The target is a helix-turn-helix domain protein from Treponema.

Target sequence: MEKLKIIVGDNIRRLRREYGWTQAYVAENLGVTAPFLTMIESGQRGMSLDLIEKLSELFDVPAASFFVQYSDTSAGVSRQELAALKKRLTLKMIKVIEETLSETNT

Starting binder, a nanobody numbered sequentially along its chain: QVQLVESGGGLVQAGGSLRLSCAASGFPFERVFMAWYRQAPGKEREWVAAINPSGDRTKYADSVKGRFTISRDNAKNTVYLQMNSLKPEDTAVYYCYVYDGREYWGQGTQVTVSA

The two are predicted to dock like this:
């Protein structure tokens, strides 16, 4: 079972339970079957980018949120996770700046 | 150690209003979603509304949109449900709900709407 499918499935289950929704309710809003959603949440099945976009709209979160692994049982981003995210975003911004500047040489 | 205590239920005539409160303790209230459910006699428990941790995003069941408003006061660790234009079909036990690693439910507060 792929680690990424487990992370995505865990995030979907967590968000669904945070809203207090059943699997049947979410499946109906997505236009899929409840067993299919169960397989997604357990990490047994992947999903299309179109379905990820529908979930992003339904849960009102960025699609990237589904790919973030949480180590603690928290409804929000912990202070440690926020600091790590800020550091990762800073490094990505530096990389984009460096790549942009290197494009001016040739 | 998680506690959810609902209050504010009662008997009200159709067209009337009630405001429910849920006092929460035993978890970092400001970091969790909060939700309301209801259960009418002989029916399954039904989701009513949810609110995100900061309180700026809300969602409602179609049956209550435009009539009910969920809100929260993170300083008081309390979530509210303002219920306006009440109908007899709103008669139910109303439950406060939170998920924080597992599901927690309050004991419920009865709302009865007479014709």
């Amino acid at each position: 079972m792929e680690k990424l499918k487990i992370i995505v499935g865990d995030n979907i289950r967590r968000l669904r339970r945070e809203y207090g929704w059943t699997q049947a309710y979410v499946a109906e809003n997505l236009g899929v079957t409840a067993p299919f959603l169960t397989m997604i949440e357990s990490g047994q099945r992947g999903m299309s980018l179109d379905l990820i976009e529908k979930l992003s709209e339904l849960f009102d979160v960025p699609a990237a949120s589904f790919f973030v692994q949480y180590s603690d049982t928290s409804a929000g981003v912990s202070r440690q996770e926020l600091a790590a995210l800020k550091k990762r975003l800073t490094l990505k911004m530096i990389k984009v700046i460096e790549e942009t500047l290197s494009e001016t040489n040739t | 150690q998680v506690q959810l205590v609902e209050s504010g239920g009662g008997l009200v005539q159709a067209g009337g209003s009630l405001r429910l409160s849920c006092a929460a303790s035993g978890f970092p209230f400001e970091r969790v979603f909060m939700a309301w459910y209801r259960q009418a006699p002989g029916k399954e428990r039904e989701w009513v509304a949810a609110i995100n941790p900061s309180g700026d995003r809300t969602k409602y069941a179609d049956s209550v949109k435009g009539r009910f408003t969920i809100s929260r006061d993170n300083a008081k660790n309390t979530v509210y449900l303002q219920m306006n234009s009440l109908k007899p079909e709103d008669t139910a036990v109303y439950y406060c709900y939170v998920y924080d690693g597992r599901e927690y439910w309050g004991q419920g507060t009865q709302v009865t709407v007479s014709a």

All structures and binding changes here are computational predictions, not experimental observations.

## Variant 1

Problem: Compare the F33->I/Y99->H variant with the starting design: which is predicted to bind more tightly?

Solution: The starting design, which remains the current lead. Its F33, in CDR1, rests against target E18 and Y19, while its Y99, in CDR3, lies against target R14, R17 and E18. The variant cannot be placed reliably on the target, perhaps because the smaller side chains cover this helix less well.

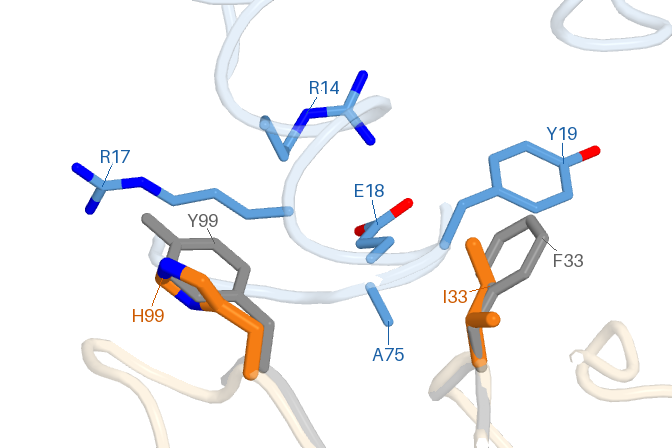
F33->I/Y99->H overlaid on the earlier pose, with old side chains gray, new ones orange and target residues, including R14, R17, E18 and Y19, blue. Only one of the repeated predictions is pictured each time, with dashes for its possible hydrogen bonds; the text counts only contacts that most of the models share.

## Variant 2

Problem: What does R31->W/V32->A do to the binder's predicted affinity?

Solution: It lowers it. Neither CDR1 residue holds a steady contact with the target in the current lead, and the variant has no dependable bound structure, so contacts do not explain the loss.

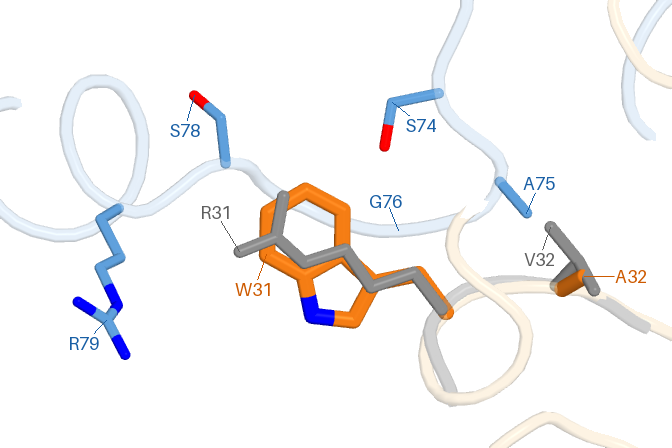
R31->W/V32->A overlaid on the earlier pose, near target S74, A75, S78 and R79.

## Variant 3

Problem: Is any binding penalty expected from Y99->K/G101->Q?

Solution: Yes, a large one. A flexible, positive lysine replaces the ring lying against target R14, R17 and E18, and may be repelled by the arginines. Binder G101 has no steady contact, though losing a glycine could constrain CDR3. The variant's placement is uncertain.

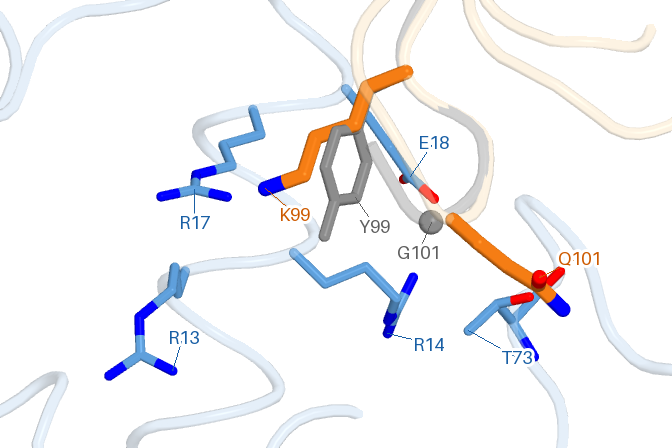
Y99->K/G101->Q overlaid on the earlier pose, near target R14, R17 and E18.

## Variant 4

Problem: Which is modelled as the tighter binder, the R57->Y/Y97->H variant or the current lead?

Solution: The current lead, by far. Its R57, in CDR2, forms a salt bridge with target D60 and hydrogen-bonds to that residue's backbone. Its Y97, in CDR3, bonds to the backbone of target R17 and touches R17 and G20. No clear binding mode emerges for the variant, but tyrosine cannot supply arginine's charge, and histidine may be too short for the bond to R17.

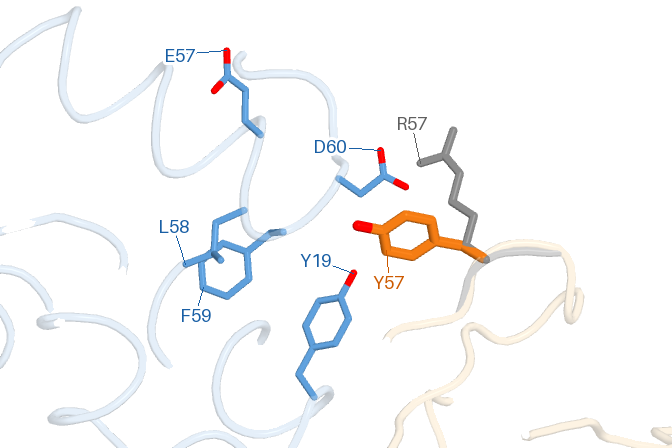
R57->Y overlaid on the earlier pose, near target L58, F59 and D60.

## Variant 5

Problem: How does R31->N/Y99->D affect computed affinity?

Solution: Affinity is predicted to fall. Binder R31 has no lasting contact to lose, whereas Y99 covers target R14, R17 and E18. Aspartate might seem to suit the arginines, but it offers little packing surface and could repel E18. The variant's own contacts are unresolved.

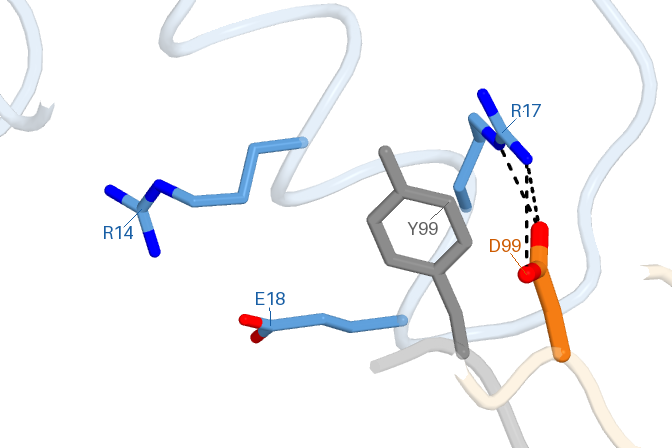
Y99->D beside target R14, R17 and E18.

## Variant 6

Problem: Does V32->H/F33->I carry a predicted binding penalty?

Solution: Yes, it does. Binder V32 makes no steady contact, but F33 leans on target E18 and Y19, where a branched isoleucine may fit less well than a flat ring. With two mutations and no trustworthy pose, that remains an inference.

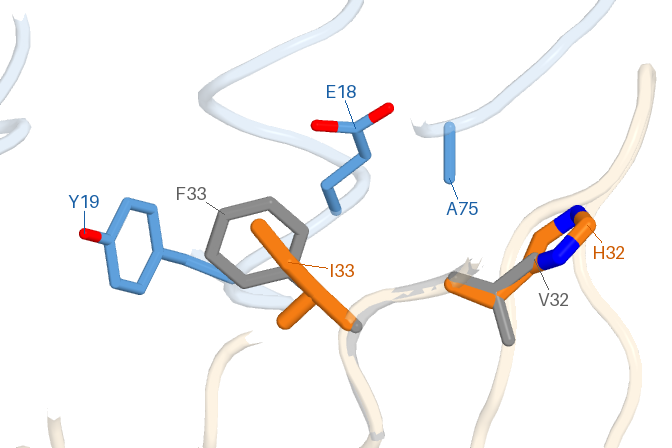
V32->H/F33->I overlaid on the earlier pose, near target E18, Y19 and A75.

## Variant 7

Problem: Compare the V32->H/S54->D variant with the current lead: which is expected to bind more tightly?

Solution: The variant, which becomes the current lead. Binder position 32 still has no steady contact. In CDR2, D54 just grazes target K87, where serine had no stable partner, and framework W47 gains packing against target Y25. Charge attraction and a small shift in fit may help, though neither mutation can be credited alone. Since H32 is tolerated here, F33->I looks the likelier culprit in variant 6.

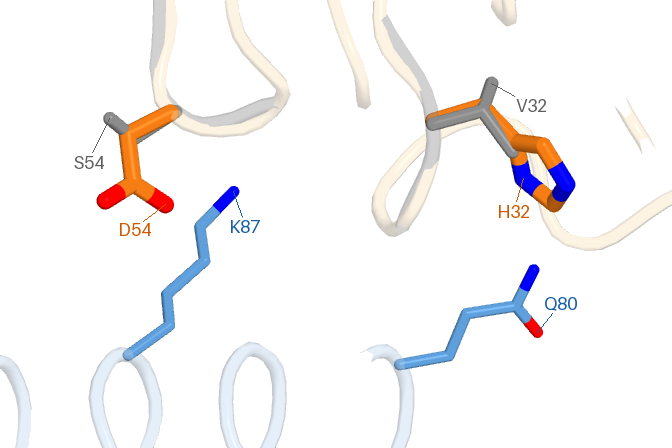
V32->H/S54->D near target Q80 and K87, with the old binder overlaid on the new pose.

## Variant 8

Problem: What does K59->N/Y99->Q do to modelled affinity?

Solution: It lowers it sharply. Binder K59, in CDR2, stretches along target Y19 and W21 and hydrogen-bonds to the backbone of L58, while binder Y99 now rests on target R17 and E18. The variant cannot be positioned with confidence. Asparagine probably lacks the reach of lysine, and glutamine the broad face of tyrosine.

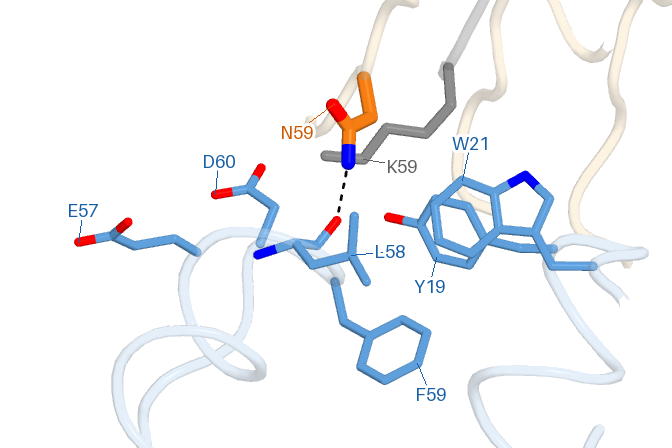
K59->N beside target Y19, W21 and L58.

## Variant 9

Problem: Any predicted binding penalty from H32->Y/F33->Y?

Solution: Yes, a heavy one. Binder H32 has no steady partner, and F33 sits against target E18 and Y19. Tyrosine keeps the ring at 33, but its hydroxyl may be hard to accommodate, or the larger residue at 32 may disturb CDR1. No reliable structure is available to separate these possibilities.

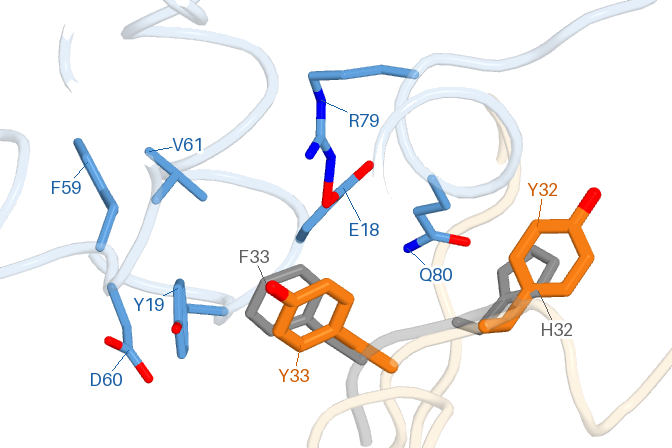
H32->Y/F33->Y near target E18, Y19, F59 and D60.

## Variant 10

Problem: Between the N52->R/D100->L variant and the current lead, which has the tighter predicted binding?

Solution: The variant, and both mutations are carried forward. In CDR2, N52 has no steady contact, but R52 lies against target Y19, hydrogen-bonds to it, and also bonds to the backbone of target F59 and D60. Binder R57 regains its bond to the D60 backbone as well. Arginine's length and multiple donors plausibly explain the gain. Position 100 in CDR3 holds no steady contact before or after, although removing its charge may contribute.

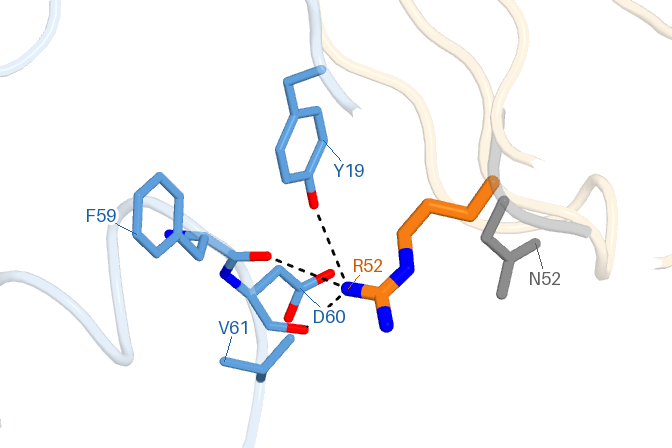
N52->R beside target Y19, F59, D60 and V61.

## Variant 11

Problem: What happens to predicted affinity with E30->S/D56->I?

Solution: It rises, making this variant the current lead. Neither position 30 in CDR1 nor 56 in CDR2 engages the target steadily, before or after, so contacts do not account for the gain. Both mutations remove a negative charge, which could act at a distance.

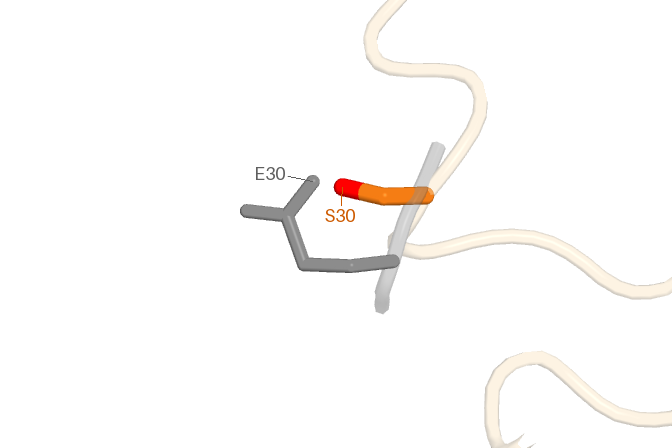
E30->S, with no target residue near enough to be drawn.

## Variant 12

Problem: Is Y99->T/L100->R expected to cost any binding strength?

Solution: Yes, a great deal. In the current lead, Y99 covers target R17 and E18, and L100 brushes target D72. Threonine is probably too small to stand in for the ring. Arginine could in principle pair with D72, but the variant yields no convincing pose to support that.

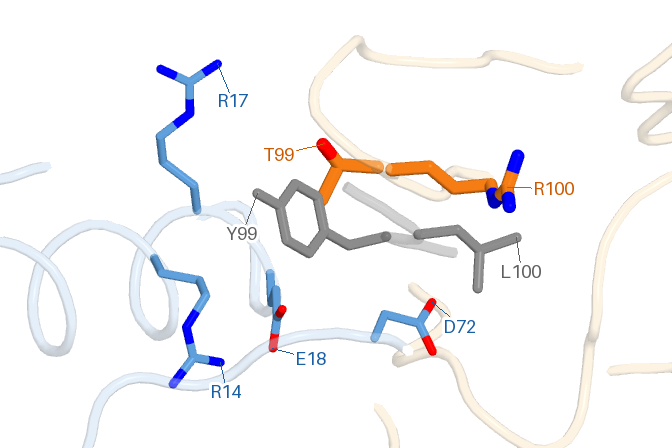
Y99->T/L100->R near target R17, E18 and D72.

## Variant 13

Problem: Compare the Y97->F/Y99->S variant with the current lead: which is computed to bind more tightly?

Solution: The current lead, by a wide margin. F97 still touches target G20 but, lacking a hydroxyl, loses the hydrogen bond to the backbone of target R17. S99 bonds to that backbone instead, while giving up tyrosine's packing on R17 and E18. Elsewhere, binder W47 loses its packing on target G20, binder R52 its packing on target Y19, and binder E103 its salt bridge with target R17. A replacement hydrogen bond apparently cannot offset this wider loosening.

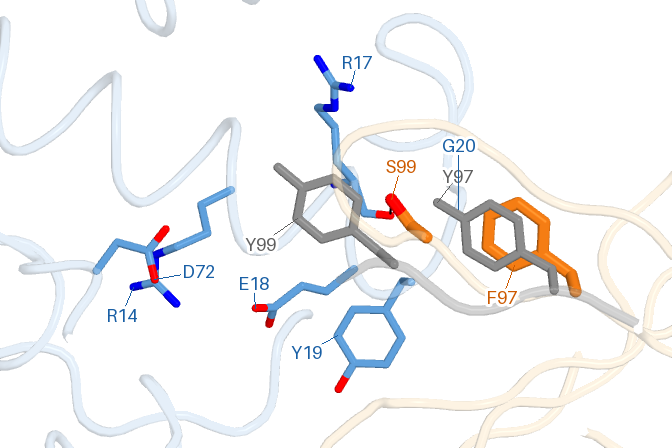
Y97->F/Y99->S beside target R17, E18 and G20.

## Variant 14

Problem: What does R52->Y/Y97->L do to the binder's expected affinity?

Solution: It lowers it greatly. Tyrosine is unlikely to reproduce the bonds from binder R52 to target Y19, F59 and D60, and a leucine side chain cannot bond to the backbone of target R17 as Y97 does. Both losses may matter, though where the variant sits is unclear.

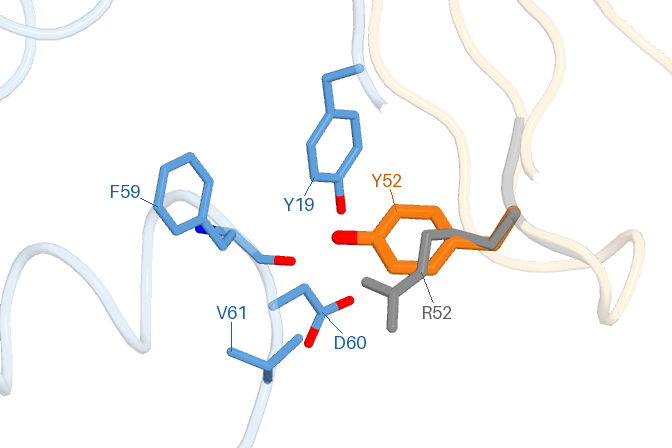
R52->Y overlaid on the earlier pose, near target Y19, F59 and D60.

## Variant 15

Problem: Any modelled binding penalty from G101->R/E103->W?

Solution: Yes, there is a penalty. In CDR3, R101 forms a salt bridge with target D72 where glycine had no steady contact, and binder Y99 gains a hydrogen bond to target R17. However, W103 only skims R17, with which E103 formed a salt bridge. The lost charge pair seems to be worth more than the new contacts.

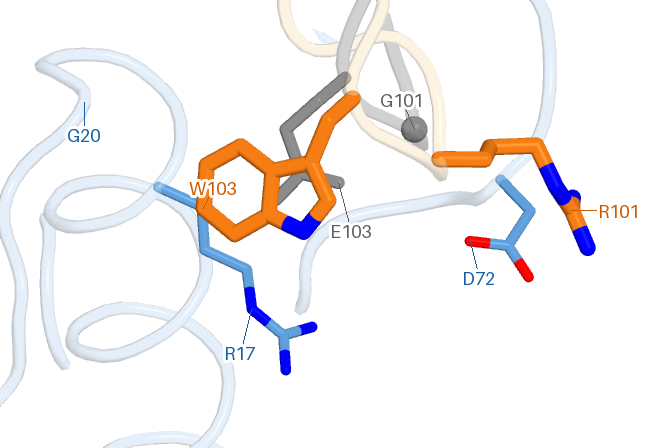
G101->R/E103->W near target R17, G20 and D72.

## Variant 16

Problem: Which is predicted to hold the target more tightly, the Y99->D/E103->R variant or the current lead?

Solution: The current lead, by a long way. D99 touches target R17 and forms a salt bridge with it, but loses tyrosine's contact with target E18. R103 also touches R17, yet trades glutamate's salt bridge for a positive charge close to target R16 and R17. Repulsion and the missing ring probably outweigh the new pairing.

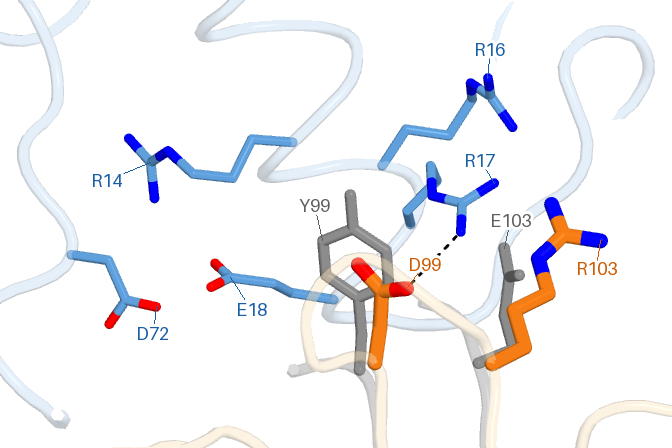
Y99->D/E103->R beside target R16, R17 and E18.

## Variant 17

Problem: How does Y97->D/Y99->N change predicted affinity?

Solution: It drops steeply. Binder Y97 bonds to the backbone of target R17 and rests on G20, while binder Y99 covers target R17 and E18. The variant finds no reliable placement, and short polar side chains probably cannot span the same surface.

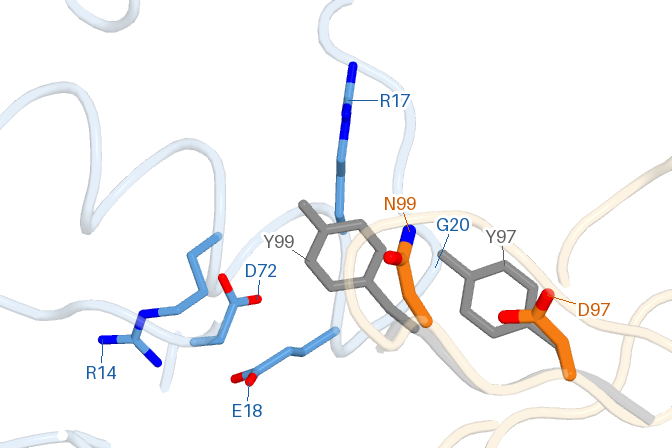
Y97->D/Y99->N overlaid on the earlier pose, near target R17, E18 and G20.

## Variant 18

Problem: Does A50->F/Y99->D bring a computed binding penalty?

Solution: Yes, a severe one. The small A50 in CDR2 already meets target Y19, so phenylalanine may crowd that spot, while aspartate again removes the ring lying on target R17 and E18. The variant's pose is uncertain, and the blame cannot be divided between the mutations.

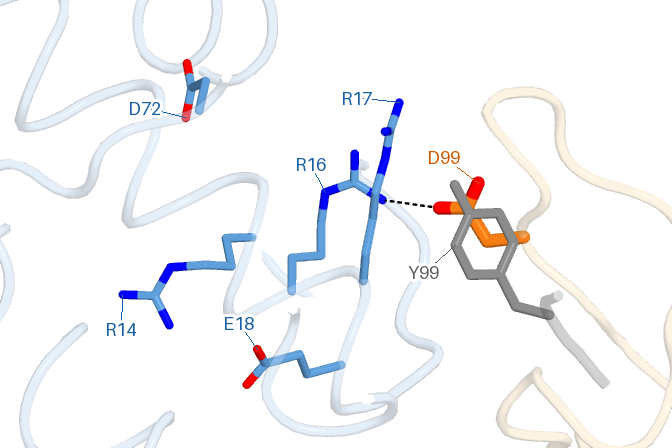
Y99->D near target R14, R16, R17 and E18.

## What the target wants

The best design overall is variant 11: QVQLVESGGGLVQAGGSLRLSCAASGFPFSRHFMAWYRQAPGKEREWVAAIRPDGIRTKYADSVKGRFTISRDNAKNTVYLQMNSLKPEDTAVYYCYVYLGREYWGQGTQVTVSA

It carries E30->S/V32->H/N52->R/S54->D/D56->I/D100->L and is predicted to bind far better than the starting design, with moderate confidence in the modelled interface.

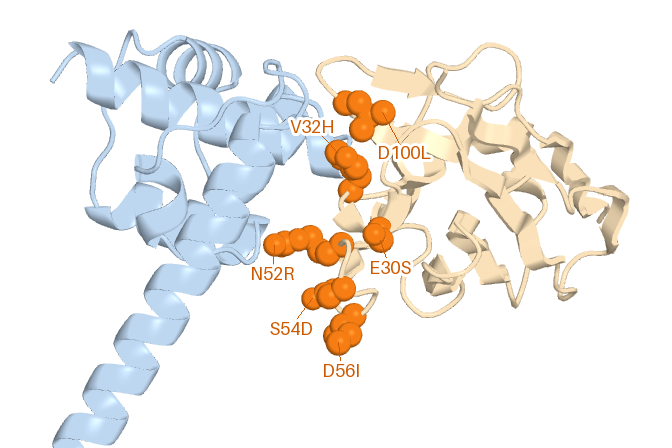
The whole final complex, with the target pale blue, the binder pale orange and side chains that differ from the start as orange spheres.

The predictions favor a binder that wraps target residues R17 to W21 in aromatic side chains and hydrogen-bonds to the target backbone. Binder F33 covers target E18 and Y19, with a small A50 also against Y19. Framework Y37 and W47 bond to the backbone of target G20 and Y19 respectively, and W47 also lies against target G20, W21 and Y25.

In CDR2, they favor long hydrogen-bond donors: binder R52, R57 and K59 reach the target backbone from L58 to D60. In CDR3, they favor tyrosine at 97 for its backbone bond, tyrosine at 99 for its packing, and glutamate at 103 to pair with target R17.

The predictions argue against smaller side chains at binder positions 97 and 99, replacing F33, bulk at 50 and positive charge at 103, although each was tested only alongside another mutation. Every predicted gain comes from changing positions that had no steady target contact while leaving the contacting residues in place.